# Fitting a minibinder to a helical face of an L-asparaginase N-terminal domain-containing protein

This site mixes two kinds of chemistry. The target, an L-asparaginase N-terminal domain-containing protein, presents leucine and phenylalanine side chains on helices that also carry carboxylates and amides. Covering the nonpolar groups means approaching polar ones, which are costly to strip of water unless they find new partners.

Target sequence: MELNSSMQVLVIQTGGTIDKDYPKRKGGYAFEIGKSAARGIIEQHNVPLRFRYETVCQKDSQDITDEDRLKLLTVCNDCSEKLILITHGTDNLLTTAAFLGHQNLPKRIILTGAFLPEKFKDSDAAFNVGVALGALQCLSSNGIYVAMNGLVLPWRQAMRDPDTGQYVPK

Starting binder, 74 residues: MKIKFKKRRIFAIRVENKKTGEKKLLAVVSIWNDEDGELKISILPNEDFPLSLEDLIKLLNDEDYVIRIEEQKR

Structure prediction before any mutation:
Amino acid sequence: MELNSSMQVLVIQTGGTIDKDYPKRKGGYAFEIGKSAARGIIEQHNVPLRFRYETVCQKDSQDITDEDRLKLLTVCNDCSEKLILITHGTDNLLTTAAFLGHQNLPKRIILTGAFLPEKFKDSDAAFNVGVALGALQCLSSNGIYVAMNGLVLPWRQAMRDPDTGQYVPK
Amino acid sequence: MKIKFKKRRIFAIRVENKKTGEKKLLAVVSIWNDEDGELKISILPNEDFPLSLEDLIKLLNDEDYVIRIEEQKR
């Protein structure tokens, strides 16, 4: 296990409910996707690792296209980091995980998100990010993983339960 | 033929409408050598723009469209 303070994690925002915040424009009624919630969570807890942050897009998962996924793949492939955390909307998270998974990247990549905005008191955002960060440190194998609902699953073993909407093992 | 790549290479296959300049992603192709040195390829058709074989043939026969293959780099 290669845990030390020099270990660097790339944190990539794509959007989703996790990042929703009060509207910034005049007359807005709905929460809008804004700055990375994961960055805020990490900074709030003074996590003693090195982090670099990038935004690929700021979209609900249903609006993410394969052009967006290509950008994400390119960042993951070309970056120097071996450990990557991606925040993503929940509806199509597994589509993005599969897209990346088929590339067999020599990296440890965990996708996570939240069903409630990080700004909500009862949000699952900080819990999911914490689980993902722990898994990045403790997993021994490269690959694409999903960290949701307290579980960490290789992408091929994850499914979304059609009745509950939760991420569960196949 | 023995083909060895030092780095993973990622290519976008797009169709371009020559009249409008509009481009659409058809597929992503990745090529790399695995741990044993064996050549691997991944071809992922665009989920957002699925084409039947018939649709592809129509595009290839239409002089207004061109297929472009572009390597992706940061």
């Amino acid at each position: 296990m290669e845990l030390n303070s020099s270990m660097q994690v790339l944190v990539i925002q794509t959007g989703g409910t996790i990042d929703k915040d009060y509207p910034k424009r005049k007359g807005g009624y709905a929460f809008e996707i804004g700055k990375s919630a994961a960055r805020g969570i990490i900074e709030q807890h003074n996590v003693p690792l090195r982090f670099r942050y990038e935004t690929v897009c700021q979209k609900d998962s249903q609006d993410i296209t394969d052009e967006d996924r290509l950008k994400l793949l390119t960042v993951c492939n070309d970056c120097s980091e071996k450990l990557i955390l991606i925040t993503h909307g929940t509806d199509n998270l597994l589509t993005t995980a599969a897209f990346l998974g088929h590339q067999n990247l020599p990296k440890r990549i965990i996708l996570t998100g939240a069903f409630l905005p990080e700004k909500f008191k009862d949000s699952d955002a900080a819990f999911n990010v914490g689980v993902a960060l722990g898994a990045l440190q403790c997993l021994s194998s490269n690959g694409i993983y999903v960290a949701m609902n307290g579980l960490v699953l290789p992408w091929r073993q994850a499914m979304r339960d059609p009745d509950t909407g939760q991420y569960v093992p196949k | 033929m023995k083909i060895k790549f030092k780095k993973r290479r990622i290519f976008a296959i797009r169709v371009e409408n020559k009249k409008t300049g509009e481009k659409k992603l058809l597929a992503v192709v990745s090529i790399w050598n695995d741990e044993d040195g064996e050549l691997k390829i991944s071809i992922l058709p665009n989920e957002d723009f699925p084409l039947s074989l018939e649709d592809l043939i129509k595009l290839l026969n239409d002089e207004d469209y061109v297929i472009r293959i572009e390597e992706q780099k940061r």

None of these binders has been made or assayed, so all structures and binding effects are computed.

The binder meets the site with three strands and nearby loops. Each mutant is built from the best binder so far, the incumbent, and compared with it.

## Arg8→Ser, Val28→Ile and Glu47→Ile

Together, these substitutions leave predicted binding about the same. In a binder loop, Arg8 lies against target Asn77 and Leu105 and hydrogen-bonds to the backbone of Gln103 and Asn104. Serine has only a backbone hydrogen bond to Asn77, while binder Lys7 gains a salt bridge to target Asp78.

Ile28 covers target Leu70 and Phe99 as valine does, and Ile47 keeps a backbone hydrogen bond to target Asp66 while adding side-chain contact. Gains and losses may cancel. The starting design remains the incumbent.

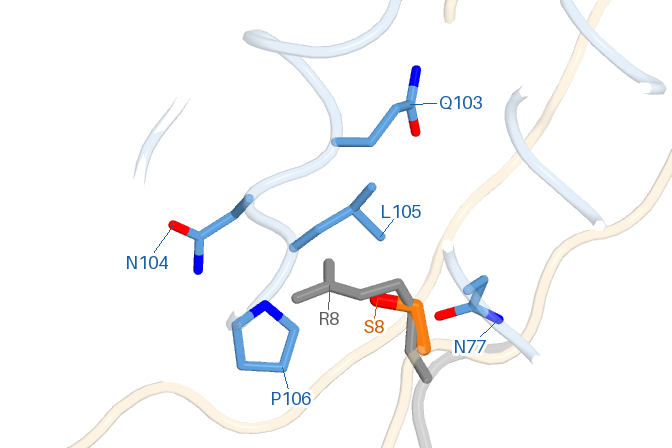
Arg8→Ser, with the old side chain in gray, the new one in orange, and target residues including Asn77, Gln103 and Asn104 in blue. These views use one predicted model apiece and draw its polar contacts as dashes; some don't hold up in repeat predictions, and the text doesn't count them.

## Arg14→Phe, Asp48→Lys and Arg74→Tyr

This mutant is predicted to bind more weakly and is dropped. Phe14, on the first strand, trades a salt bridge with target Glu67 for contact with Leu70. Tyr74, at the binder's C-terminus, rests against the target but cannot replace arginine's salt bridge to Glu54.

Lys48 turns a like-charge encounter with target Asp66 into a salt bridge, which ought to help. However, binder Val28 and Leu44 lose target Leu70 and Phe99, respectively, and the combined losses may outweigh that gain.

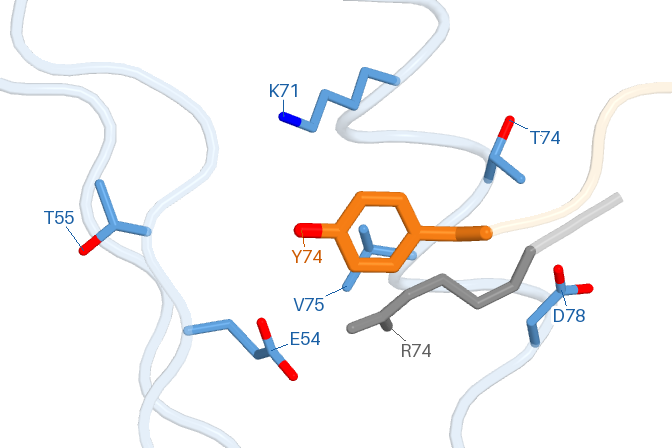
Arg74→Tyr beside target Glu54, Lys71, Thr74, Val75 and Asp78.

## Arg74→Glu

Glutamate at position 74 is computed to be unfavorable. Arginine pairs with target Glu54 and contacts Val75 and Asp78, whereas glutamate only grazes Asp78, and the binder shifts. Repulsion from those target carboxylates is the likely cause.

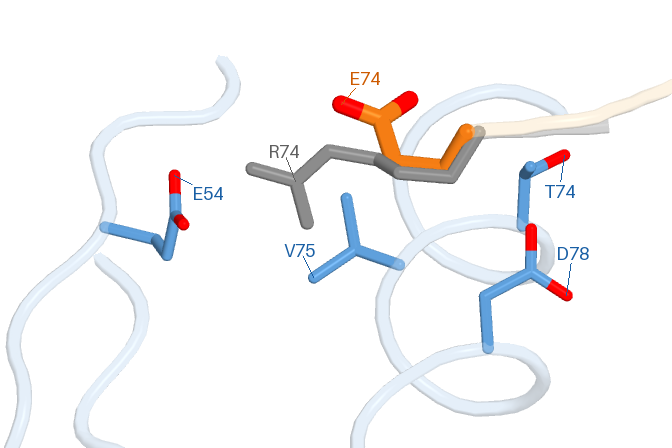
Arg74→Glu with target Glu54, Val75 and Asp78.

## Arg74→Gln

With glutamine here, the modelled interaction is essentially unchanged, so Arg74 stays. Glutamine loses the salt bridge but preserves the contacts with target Val75 and Asp78, including the backbone hydrogen bond. This suggests that glutamate's problem is its negative charge more than the missing ion pair.

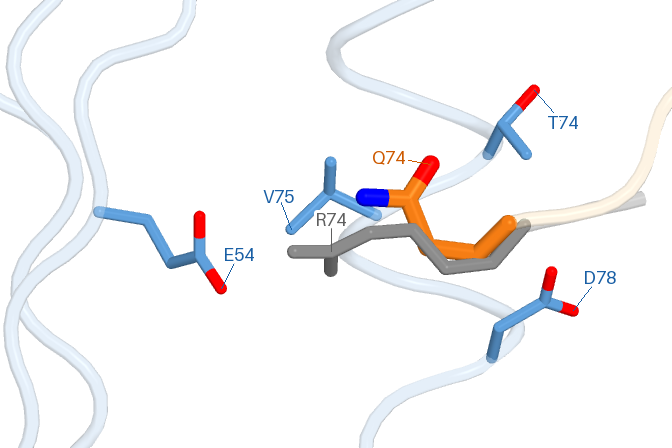
Arg74→Gln near target Glu54, Val75 and Asp78.

## Leu25→His

The calculation strongly disfavors histidine at position 25. Leu25, on the second strand, sits against target Asp66 and Glu67. A polar ring might seem suited to those neighbors, but the mutant has no reliable placement on the target, so its contacts cannot explain the result.

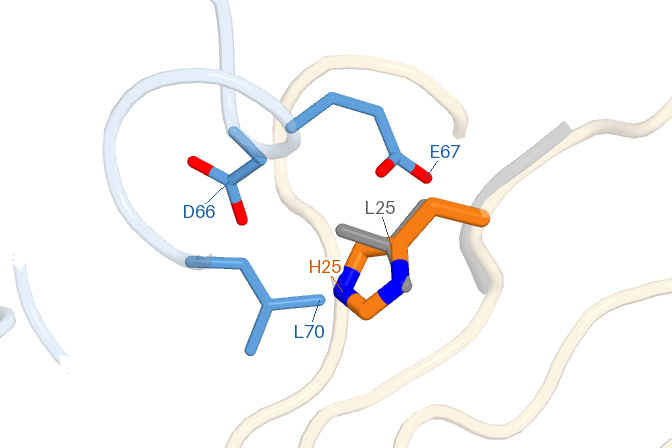
Leu25→His with target Asp66, Glu67 and Leu70.

## Arg8→Tyr

Tyrosine at position 8 is predicted to destabilize the complex greatly. Again, no dependable binding geometry emerges. Possibly a rigid ring fits poorly where flexible arginine reaches the target backbone at Gln103 and Asn104.

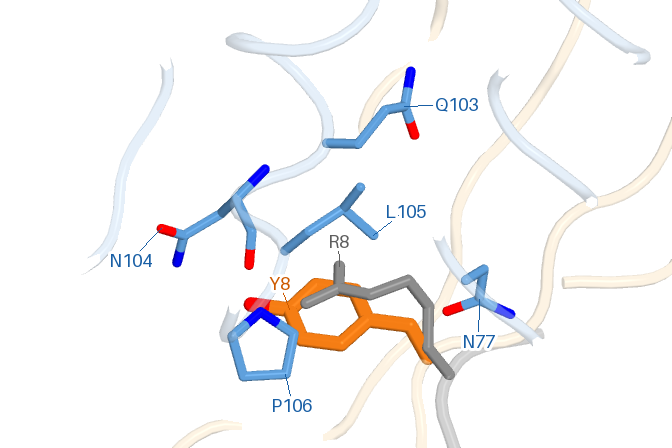
Arg8→Tyr, overlaid on the earlier design's pose, near target Asn77 and Gln103 through Pro106.

## Ser30→Thr, Asn46→Met and Lys73→Phe

This combination is predicted to bind much more tightly and becomes the incumbent. Loop residue Met46 keeps asparagine's contact with target Asp66 and also reaches Phe99, a good partner for a flexible, nonpolar side chain. On the second strand, Thr30 preserves serine's hydrogen bond to target Gln103. Phe73, like lysine before it, only brushes target Thr74 and Asp78.

Elsewhere, binder Leu25 moves from target Glu67 to Leu70, and binder Asp48 no longer holds its charge near target Asp66. Better nonpolar coverage is a plausible explanation, but no single substitution can be credited.

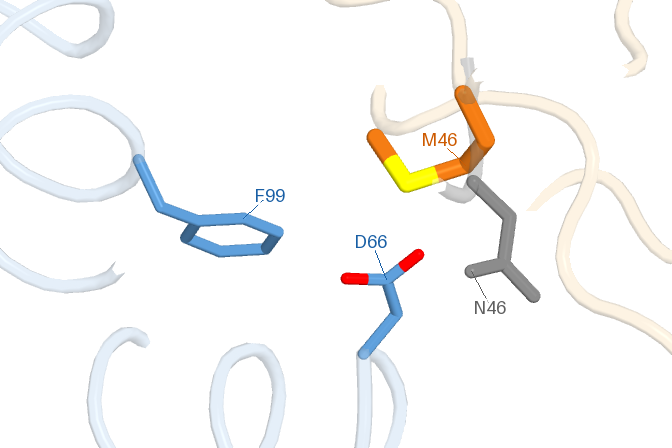
Asn46→Met with target Asp66 and Phe99.

## Arg8→Asn

The modelled interaction gets stronger with asparagine at position 8, and this mutant takes over as incumbent. Asn8 retains the previous incumbent's backbone hydrogen bond to target Asn77 and its bonds to the Gln103 and Asn104 backbone, while giving up arginine's packing against Asn77 and Leu105. A short amide may make the same hydrogen bonds at a lower cost in side-chain freedom.

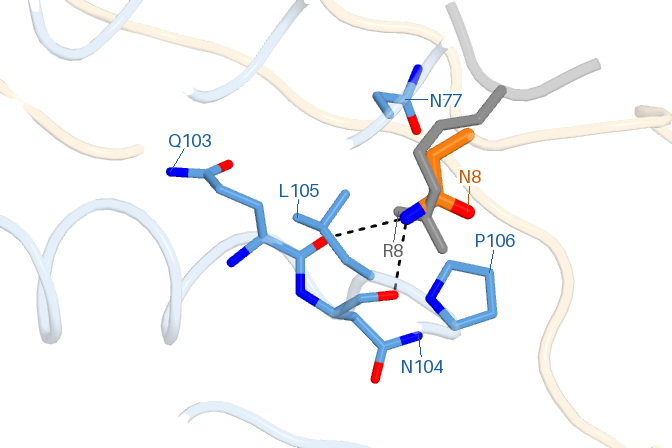
Arg8→Asn beside target Asn77, Gln103, Asn104 and Leu105.

## Arg14→Tyr

Weaker binding is predicted when tyrosine replaces Arg14. The salt bridge to target Glu67 disappears, and the ring makes only glancing contact with Leu70. With no other substitution involved, this points to a useful role for that ion pair.

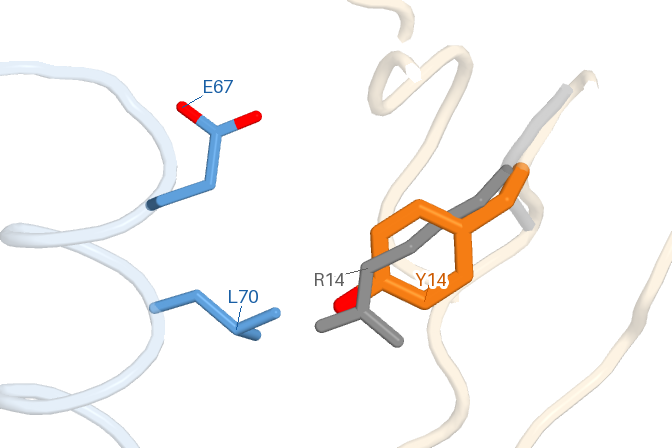
Arg14→Tyr with target Glu67 and Leu70.

## Leu25→Ser

Serine at position 25 is disfavored by the calculation. It exchanges leucine's contacts with target Asp66 and Leu70 for a hydrogen bond to Glu67, while binder Glu47 and Asp48 gain hydrogen bonds to target Asp66. These bonds must compete with water and apparently do not repay the lost nonpolar contact.

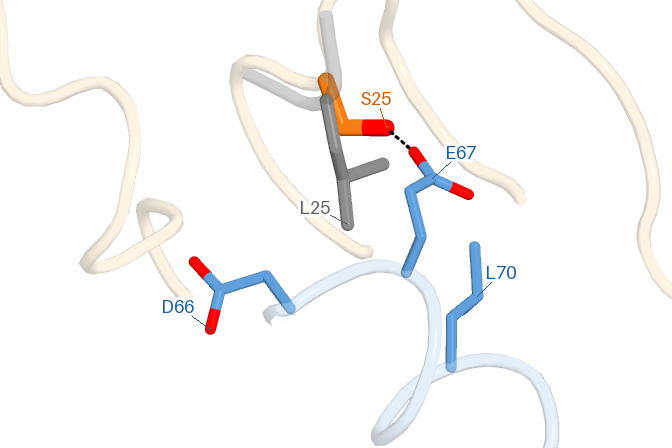
Leu25→Ser near target Asp66, Glu67 and Leu70.

## Arg14→Leu, Leu25→Phe and Leu44→Ile

The set is computed to be highly unfavorable. Leu14 loses the salt bridge and finds no steady partner. Phe25 lies against target Glu67 and Leu70 instead of Asp66 and Leu70. On the third strand, Ile44 keeps target His102 but loses Phe99, and nearby binder Ser42 loses its hydrogen bond to the His102 backbone.

All the new residues are hydrophobic, so shape and charge probably matter too, although their separate effects are unresolved.

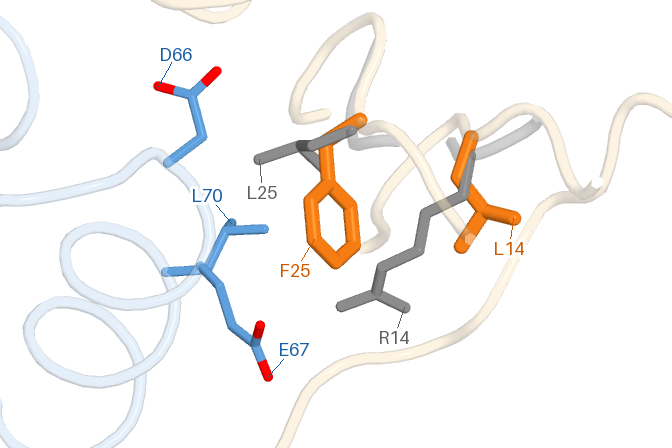
Leu25→Phe and Arg14→Leu with target Asp66, Glu67 and Leu70.

## Ala12→Arg, Met46→Phe and Arg74→Ala

Here the modelled interaction gets far weaker. Arg12 presses a long, charged side chain against target Leu70, which alanine scarcely reaches. Phe46 keeps methionine's target partners, Asp66 and Phe99, but binder Leu44 loses target His102. Ala74 gives up the salt bridge to target Glu54.

Since glutamine loses that bridge with little predicted effect, crowding at position 12 or 46 is a reasonable but unproven suspect.

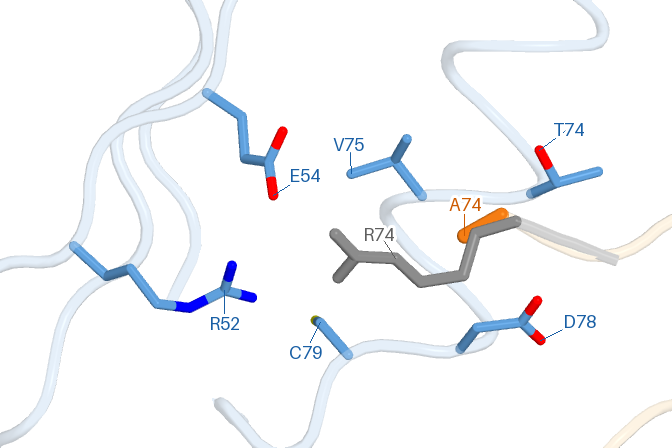
Arg74→Ala among target Arg52, Glu54, Val75 and Asp78.

## Leu25→His, Thr30→Lys and Leu44→Met

A large destabilization is predicted for this mutant, which finds no trustworthy bound arrangement. The replaced residues contact target Asp66 and Leu70 (position 25), Gln103 (position 30), and Phe99 and His102 (position 44). His25 alone is strongly disfavored in the starting design and may suffice here, so we learn little about Lys30 or Met44.

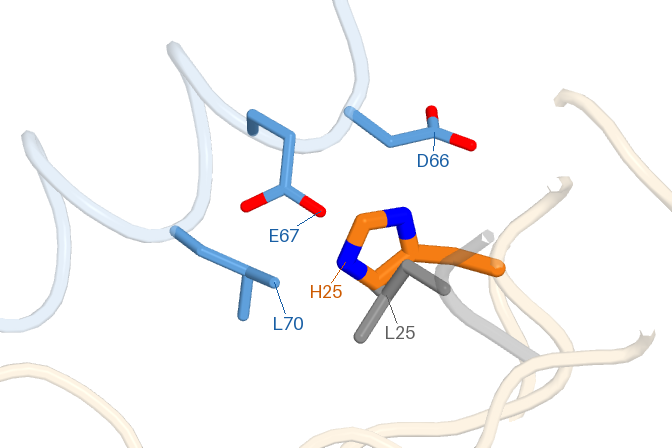
Leu25→His beside target Asp66, Glu67 and Leu70.

## Asn8→Trp, Arg14→Phe and Phe73→Leu

The resulting binder is predicted to bind far more weakly. Trp8 keeps asparagine's hydrogen bonds and adds contact with target Asn104, Leu105 and Pro106, so its contacts do not explain the drop. Binder Leu73 stays as peripheral as phenylalanine, while Phe14 forfeits the salt bridge to target Glu67. That loss probably contributes, and the Tyr8 result suggests a ring at position 8 may also be costly.

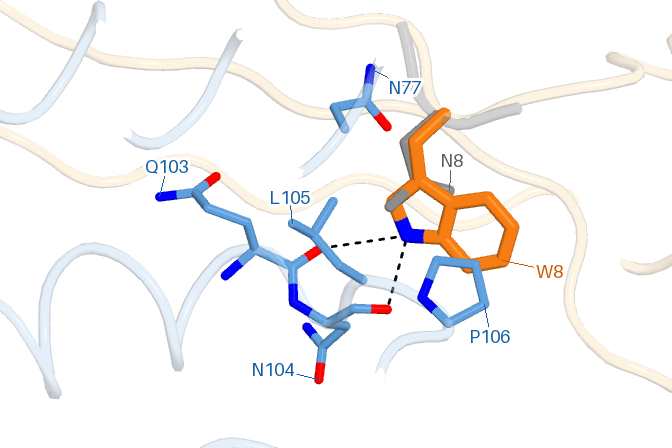
Asn8→Trp with target Asn77 and Gln103 through Pro106.

## Lys7→Ser, Arg14→Lys and Trp32→Tyr

The calculation disfavors these substitutions together. Lys14 still pairs with target Glu67, and Tyr32 meets target Asn104 as tryptophan does. Ser7, however, swaps a salt bridge to target Asp78 for contact with Asn77, and binder Leu25 and Val28 both lose target Leu70. Either kind of loss could account for the outcome.

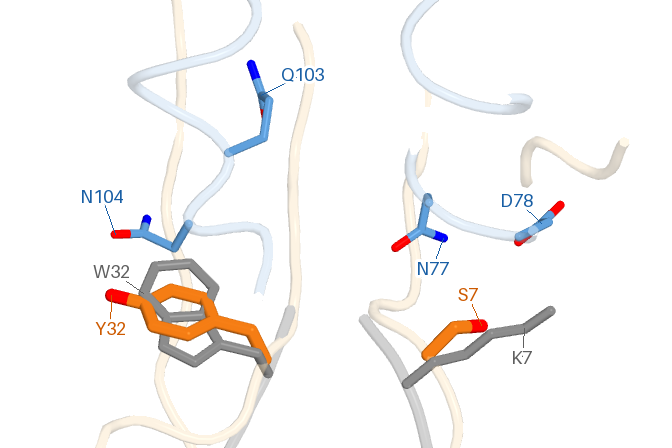
Lys7→Ser and Trp32→Tyr near target Asn77, Asp78, Gln103 and Asn104.

## What the target wants from a binder

The best design overall carries Arg8→Asn, Ser30→Thr, Asn46→Met and Lys73→Phe. Its interface is modelled with confidence, and it is predicted to bind much more tightly than the starting design.

Final sequence: MKIKFKKNRIFAIRVENKKTGEKKLLAVVTIWNDEDGELKISILPMEDFPLSLEDLIKLLNDEDYVIRIEEQFR

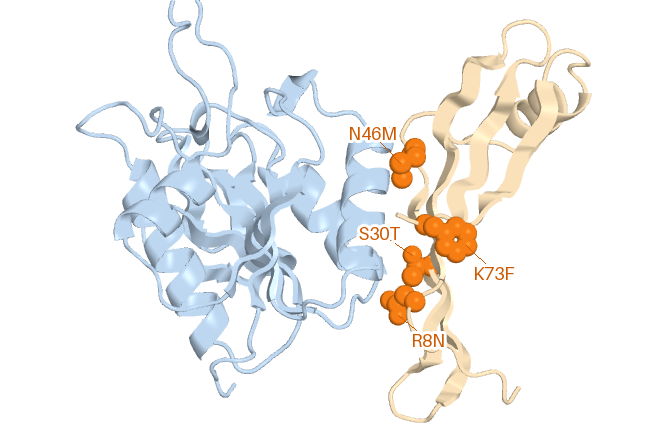
The final complex, with the target in pale blue, the binder in pale orange, and side chains that differ from the start as orange spheres.

The predictions favor a nonpolar center, with binder Leu25 and Val28 over target Leu70, and binder Val28, Leu44 and Met46 around target Phe99. Binder Ile10, never varied, covers target Leu73 and Asn77.

Around that center, they favor positive charges at binder positions 14 and, less certainly, 7, facing target Glu67 and Asp78. The binder's compact polar residues Asn8, Thr30 and Ser42 hydrogen-bond to the target stretch from His102 to Asn104, though only Asn8 is supported by an isolated substitution. Binder position 74 accepts arginine or glutamine.

The calculations argue against glutamate at binder position 74, histidine or serine at 25, and aromatic rings at 8 or 14. At this site, a new contact is not expected to help much if it costs the nonpolar coverage or the pairing with target Glu67.